The target is a bacterial acyl carrier protein, a small protein that carries growing fatty acid chains between enzymes. Its site spans helical surfaces and a connecting loop, mixing acidic and hydrophobic side chains.

Target sequence: MNREEIFAKLKDLMVDKLGVDESEIKEDSNIIDDLGADSLDIVEFAMGIEDEFEIPKIPQEDIDKLTTVNAIIDYIQEKTK

The starting binder is an antibody Fv: VH: EVQLVESGGGLIQPGGSLRLSCAASGLPISKLVMSWVRQAPGKGLEWVSVITESGFTGYADSVKGRFTISRDNSKNTLYLQMNSLRAEDTAVYYCARLSKKDDSWGQGTLVTVSS VL: DIQMTQSPSSLSASVGDRVTITCQASQDISKRLNWYQQKPGKAPKLLIYDASNLHTGVPSRFSGSGSGTDFTFTISSLQPEDIATYYCQQSLILPYTFGQGTRLEIK

Computed backbone of the complex, before any changes:
């Protein structure tokens, strides 16, 4: 799956799980500071990523690194090779 | 416009058990992130527990291992099972949807733990 | 757990006064701070979310500001119906925690 396809699917998931408008989502957006996620949002969003992209459960140490949209896209690309 | 009504509060002795119910209407409870929040008489608010759409649950340290949040989607009802009750659990218990876009609270149900 | 400390614990003010309540978090919570109003015998009601956004239907005399650890809630011109206890609450990390409350009375 190329980066553009990942970003499109990820945006839909972020609208659903984080309650943001699609127009608020930039590749350099910070999930907490820019998009207003709290700890529950992060849990639900991580589970949504696992389901949407068929990725195994994401370890907490990896979740802690996924602070921007770009970092999340990179992670999904790595795990879906 | 979610409407929430709590029930099941009452007087119980220390060590006893109670189950609180919260009937929801307006939206399917399966699609809501729901919390229990309590308030001891004359005191402030304390968050107790949450259940999310996916079924993730969280608890305040003061109630972990003793309280269990759950829901019955067919009855559109949230529950709080409270075991090993202590005097410090005495409070009005609110079910709440703590949503920045659609904040909703019930009227609360009083739980008194006293011998 | 993130501790939330409100100041003052209580205050009295006259109708028309500007009222300010502060809230300090024990660690950086970005802007994930909410303000609730609770009138006697009633459930709490959300007034301000994410430090500065008015919840739907909240009068414009209410406002909030701050980021990080220091937050301020302001009523620009106190009205009789504003008699209540006000709570700040952090919404960044479970367990969600509330300040101890500020009881507001009319002189």
């Amino acid at each position: 799956m190329n980066r553009e396809e990942i970003f499109a699917k990820l945006k839909d998931l972020m609208v659903d799980k984080l309650g943001v408008d699609e127009s608020e989502i930039k590749e350099d957006s910070n999930i907490i500071d820019d998009l207003g996620a709290d700890s529950l949002d992060i849990v639900e969003f991580a589970m949504g990523i696992e389901d949407e992209f068929e990725i195994p459960k994401i370890p907490q140490e990896d979740i802690d690194k996924l602070t921007t949209v770009n970092a999340i896209i990179d992670y999904i690309q790595e795990k879906t090779k | 416009e979610v409407q929430l009504v709590e029930s099941g509060g009452g007087l119980i002795q220390p060590g006893g058990s109670l189950r609180l119910s919260c009937a929801a209407s307006g939206l399917p409870i399966s699609k809501l992130v729901m919390s229990w929040v309590r308030q001891a008489p004359g005191k402030g608010l304390e968050w107790v527990s949450v259940i999310t759409e996916s079924g993730f649950t969280g608890y305040a340290d003061s109630v972990k291992g003793r309280f269990t949040i759950s829901r019955d989607n067919s009855k559109n009802t949230l529950y709080l099972q409270m075991n090993s009750l202590r005097a410090e659990d005495t409070a009005v218990y609110y079910c709440a949807r703590l949503s920045k876009k659609d904040d909703s609270w019930g009227q609360g149900t009083l739980v008194t733990v006293s011998s | 757990d993130i501790q939330m400390t409100q100041s003052p614990s209580s205050l009295s003010a006259s109708v028309g006064d500007r009222v300010t309540i502060t809230c300090q978090a024990s660690q950086d919570i970005s802007k994930r701070l909410n303000w609730y109003q609770q009138k006697p015998g009633k459930a709490p009601k959300l007034l301000i979310y994410d430090a500065s956004n008015l919840h739907t239907g909240v009068p414009s005399r209410f406002s909030g500001s701050g980021s990080g650890t220091d937050f301020t809630f302001t009523i620009s011109s106190l009205q009789p119906e504003d008699i209540a206890t006000y709570y700040c609450q952090q919404s960044l990390i479970l367990p969600y925690t509330f300040g101890q409350g500020t009881r507001l009375e009319i002189k």

HC and LC mark the binder's heavy and light chains, each numbered sequentially. All structures and binding effects here are model predictions, so experiments might show something different. Each round compares a mutation with the reference, the best design so far.

LC S30, in CDR-L1, hydrogen-bonds to target D33. In what direction, if any, would LC S30H move predicted binding? In neither; it stays about the same, and serine remains. Histidine only grazes target I32 and D33, while LC R32 gains a hydrogen bond to the backbone of target G36, perhaps offsetting the lost one.

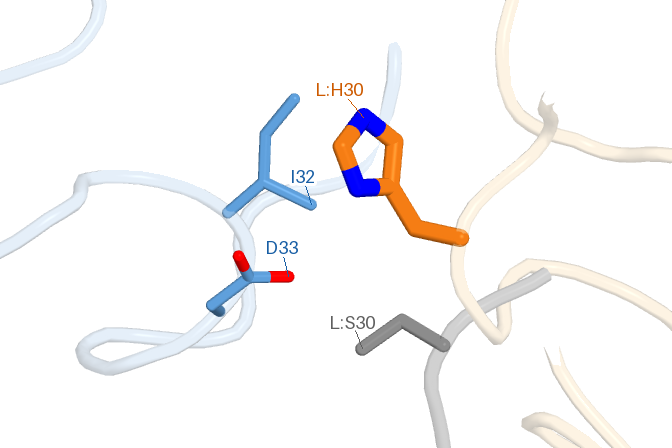
LC S30H is shown beside target I32 and D33, with the old side chain gray, the new one orange and target residues blue. These views use one predicted model apiece and draw its polar contacts as dashes; the text goes by what most predictions agree on, which may be fewer bonds.

LC Y96, in CDR-L3, rests against target L40. Does LC Y96Q leave predicted affinity intact? No, it actually increases, and this becomes the reference. Glutamine hydrogen-bonds to target S39, which also gains a backbone-to-backbone bond with LC S91 and contact with LC L94. The smaller, polar side chain probably lets the loop settle around S39.

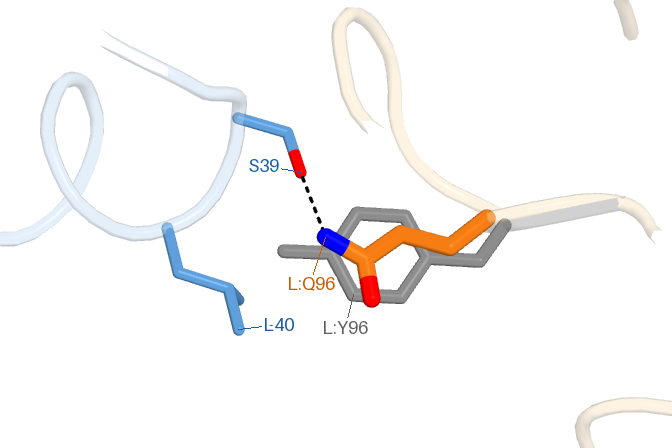
LC Y96Q is shown near target S39 and L40, with the old binder overlaid on the new pose.

LC I93 only brushes target S39. Does LC I93Y leave binding unchanged? No, predicted binding goes up, and the mutation is carried forward. Tyrosine makes equally little contact with S39, so the contacts do not explain the gain.

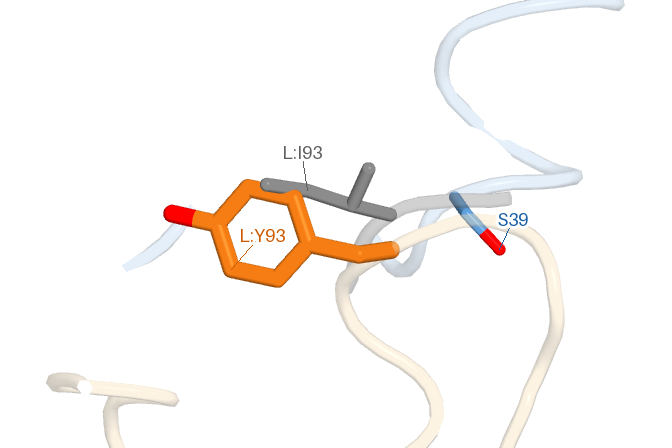
LC I93Y is shown beside target S39.

HC F56, in CDR-H2, lies against target V43. Which way, if any, would HC F56I move binding? Sharply downward in the prediction, so phenylalanine stays. Isoleucine touches both target V43 and M47, but its branched shape may cover this hydrophobic patch less well than a flat ring.

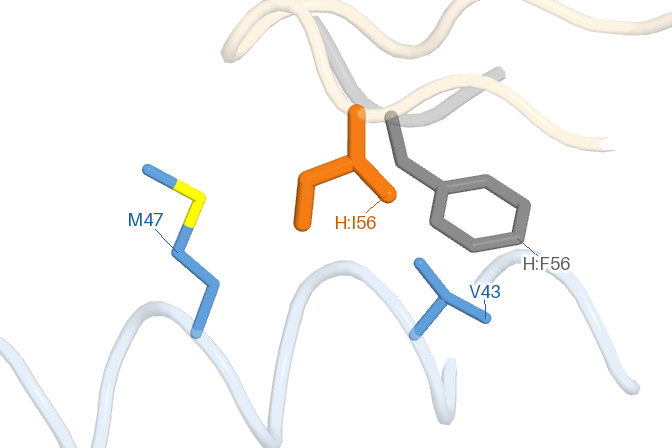
HC F56I is shown with target V43 and M47.

The next round returns to LC Y93, which scarcely meets target S39. Does LC Y93S leave affinity intact? No, predicted affinity drops, and tyrosine is retained. Serine also just grazes S39. Since tyrosine outperforms both isoleucine and serine, its ring may support the loop's shape, though the contacts cannot establish this.

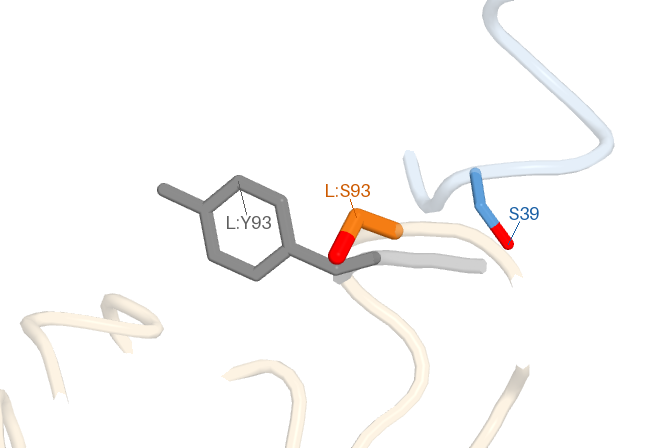
LC Y93S is shown beside target S39.

LC L94 nestles against target S39 and L40. Does LC L94R leave binding unchanged? No, predicted binding goes down steeply, and the reference stands. The complex can no longer be modelled reliably, leaving arginine's contacts unknown. A long, charged side chain plausibly fits poorly against hydrophobic L40.

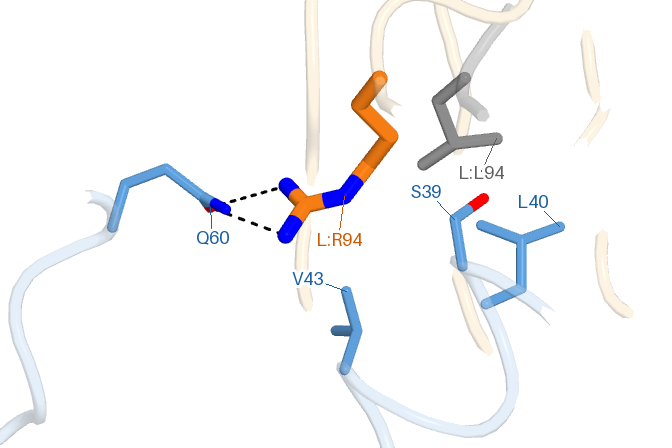
LC L94R is shown with target S39, L40, V43 and Q60.

LC R32, in CDR-L1, hydrogen-bonds to the backbone of target I32 and lies along target G36 and D38. In what direction, if any, would LC R32Y move predicted binding? Far downward, so arginine is kept. No dependable binding arrangement emerges for this variant. Tyrosine probably cannot replace arginine's flexible reach and positive charge beside this acidic loop.

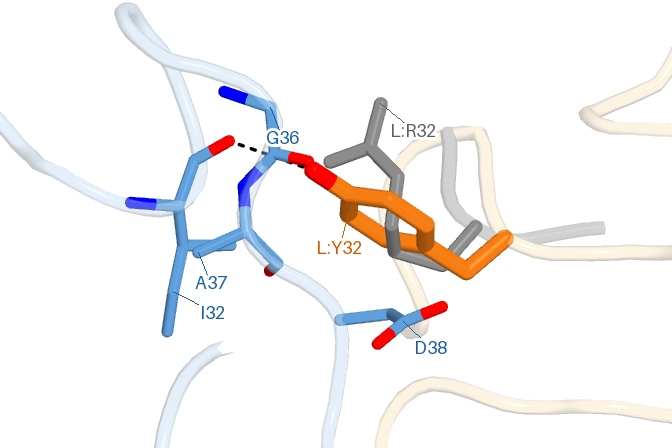
LC R32Y is shown with target I32, G36, A37 and D38.

HC F56 still contacts target V43. Does HC F56Y leave affinity intact? Yes, predicted affinity is essentially intact, and the reference keeps phenylalanine. Tyrosine meets target V43 and M47, just as isoleucine does, so their different outcomes suggest that the aromatic ring matters more than simply reaching M47.

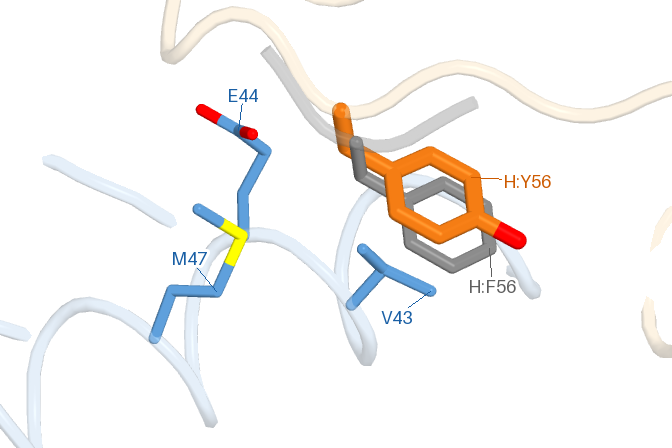
HC F56Y is shown with target V43, E44 and M47.

LC S91 hydrogen-bonds to target S39 through its own backbone. Does LC S91K leave binding unchanged? No, predicted binding goes up, giving a new reference. The bonds to S39 persist. Meanwhile HC K100, in CDR-H3, gains packing and a salt bridge with target D41, plus a hydrogen bond to the backbone of target L18, while HC S54 loses its backbone bond to target E44. The benefit seems indirect, perhaps from repositioning CDR-H3.

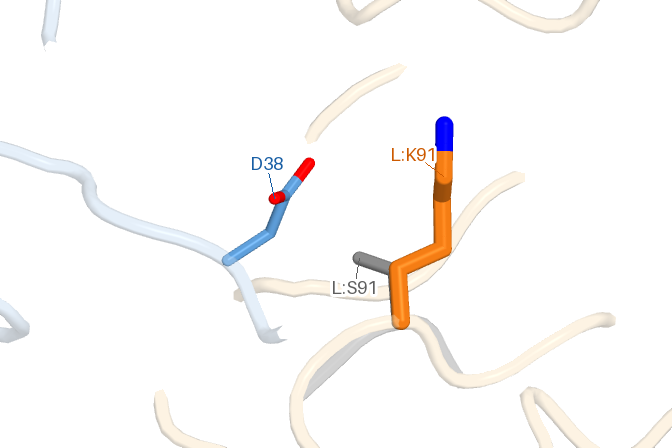
LC S91K is shown near target D38.

HC V33, in CDR-H1, makes only glancing contact with target L40. Which way, if any, would HC V33T move predicted binding? It stays roughly put, and valine remains. The similarly sized threonine also just skims L40, which may be why its added polarity matters little.

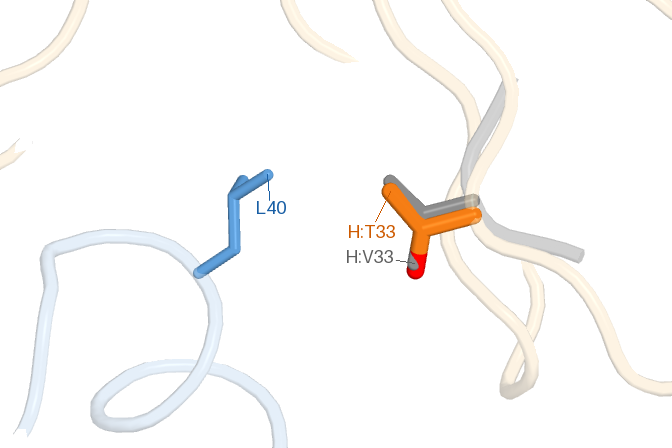
HC V33T is shown near target L40.

HC V50, in CDR-H2, presses against target L40. Does HC V50F leave affinity intact? Yes, predicted affinity is about the same, and the mutation is not adopted. Phenylalanine keeps the L40 contact, and HC F56 now reaches target M47. There appears to be room for a larger hydrophobic group, but little reward.

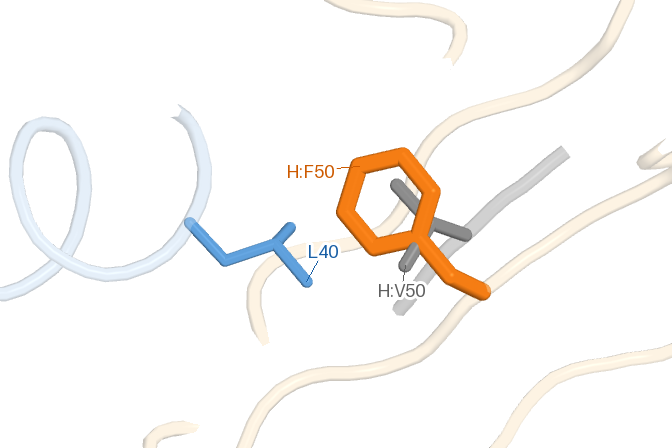
HC V50F is shown beside target L40.

LC Q96 hydrogen-bonds to target S39. Does LC Q96R leave binding unchanged? No, predicted binding falls a long way, so glutamine stays. Arginine bonds to S39, touches target L40 and forms a salt bridge with target D38, yet HC K100 loses its bond to target L18 and its packing against target D41. A bulky cation here may crowd or repel that lysine, outweighing the local gains.

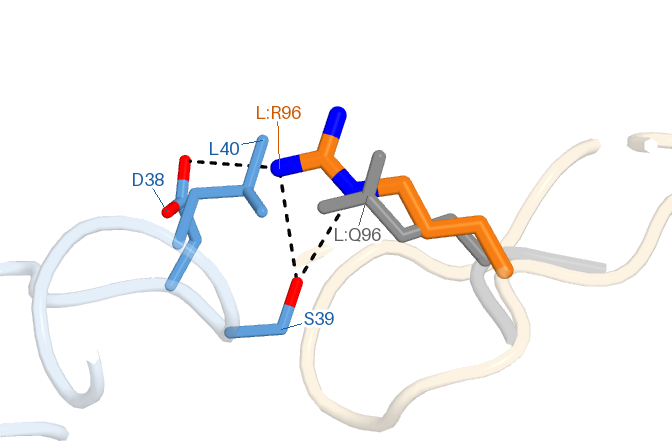
LC Q96R is shown with target D38, S39 and L40.

This round revisits LC S30, the hydrogen-bond partner of target D33. In what direction, if any, would LC S30R move predicted binding? Downward, and the reference holds. Arginine leans on target I32 and forms a salt bridge with D33, and HC S54 regains its backbone bond to target E44. These contacts do not explain the decline, though immobilizing a long side chain may carry a cost.

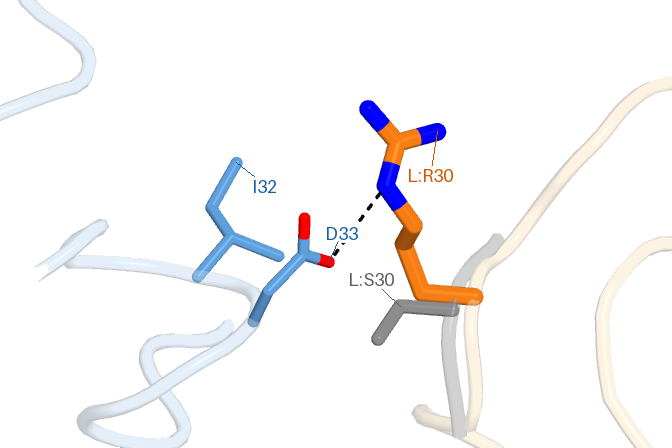
LC S30R is shown with target I32 and D33.

LC L92 sits against target I32. Does LC L92Y leave affinity intact? No, predicted affinity drops greatly, and leucine is kept. Tyrosine still contacts I32, and the backbone bond from HC S54 to target E44 returns. The contacts offer no clear cause; the larger ring may strain the fit of CDR-L3.

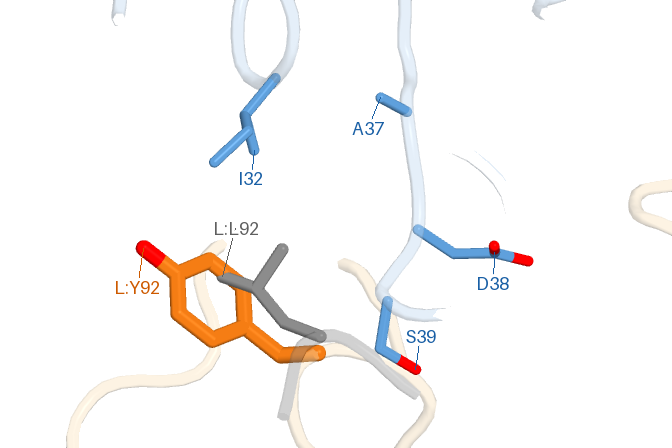
LC L92Y is shown with target I32, A37, D38 and S39.

LC L94 remains in close contact with target S39 and L40. Does LC L94Y leave binding unchanged? No, predicted binding goes down sharply, and leucine stays. Tyrosine hardly reaches either residue, and HC E53 ends up near the like-charged target E44. With arginine also faring badly, this spot appears to need leucine's compact, nonpolar shape.

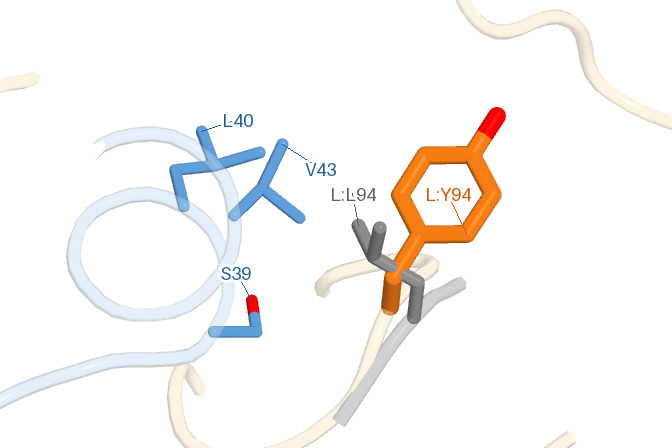
LC L94Y is shown with target S39, L40 and V43.

The best design overall carries LC S91K/I93Y/Y96Q. It is predicted to bind far better than the starting Fv, and its interface is modelled with confidence.

Final sequence: VH: EVQLVESGGGLIQPGGSLRLSCAASGLPISKLVMSWVRQAPGKGLEWVSVITESGFTGYADSVKGRFTISRDNSKNTLYLQMNSLRAEDTAVYYCARLSKKDDSWGQGTLVTVSS VL: DIQMTQSPSSLSASVGDRVTITCQASQDISKRLNWYQQKPGKAPKLLIYDASNLHTGVPSRFSGSGSGTDFTFTISSLQPEDIATYYCQQKLYLPQTFGQGTRLEIK

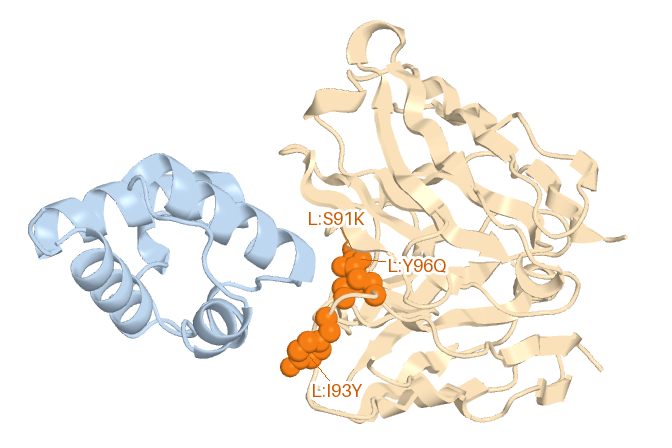
The whole final complex is shown with the target pale blue, the binder pale orange and the side chains of LC S91K/I93Y/Y96Q as orange spheres.

Against this target, the predictions favor hydrogen bonds to target S39, surrounded by well-fitted hydrophobic contacts. Glutamine at LC 96 and the backbone at LC 91 supply the bonds, while leucines at LC 92 and 94 cover target I32 and L40. HC 56 prefers an aromatic ring against target V43, and HC 50 accepts valine or phenylalanine against L40. Lysine at LC 91 and tyrosine at LC 93 are favored too, apparently for indirect reasons.

Around this core, the preferred design meets the target's acidic residues with polar or positive partners: LC S30 at D33, LC R32 along D38, HC K100 at D41, and HC T52 and S54 at E44. An extra salt bridge is no guarantee, however, as the predictions disfavor arginine at LC 30 and 96. They also argue against tyrosine at LC 32 or 92, arginine or tyrosine at LC 94, and giving up the ring at HC 56 or LC 93.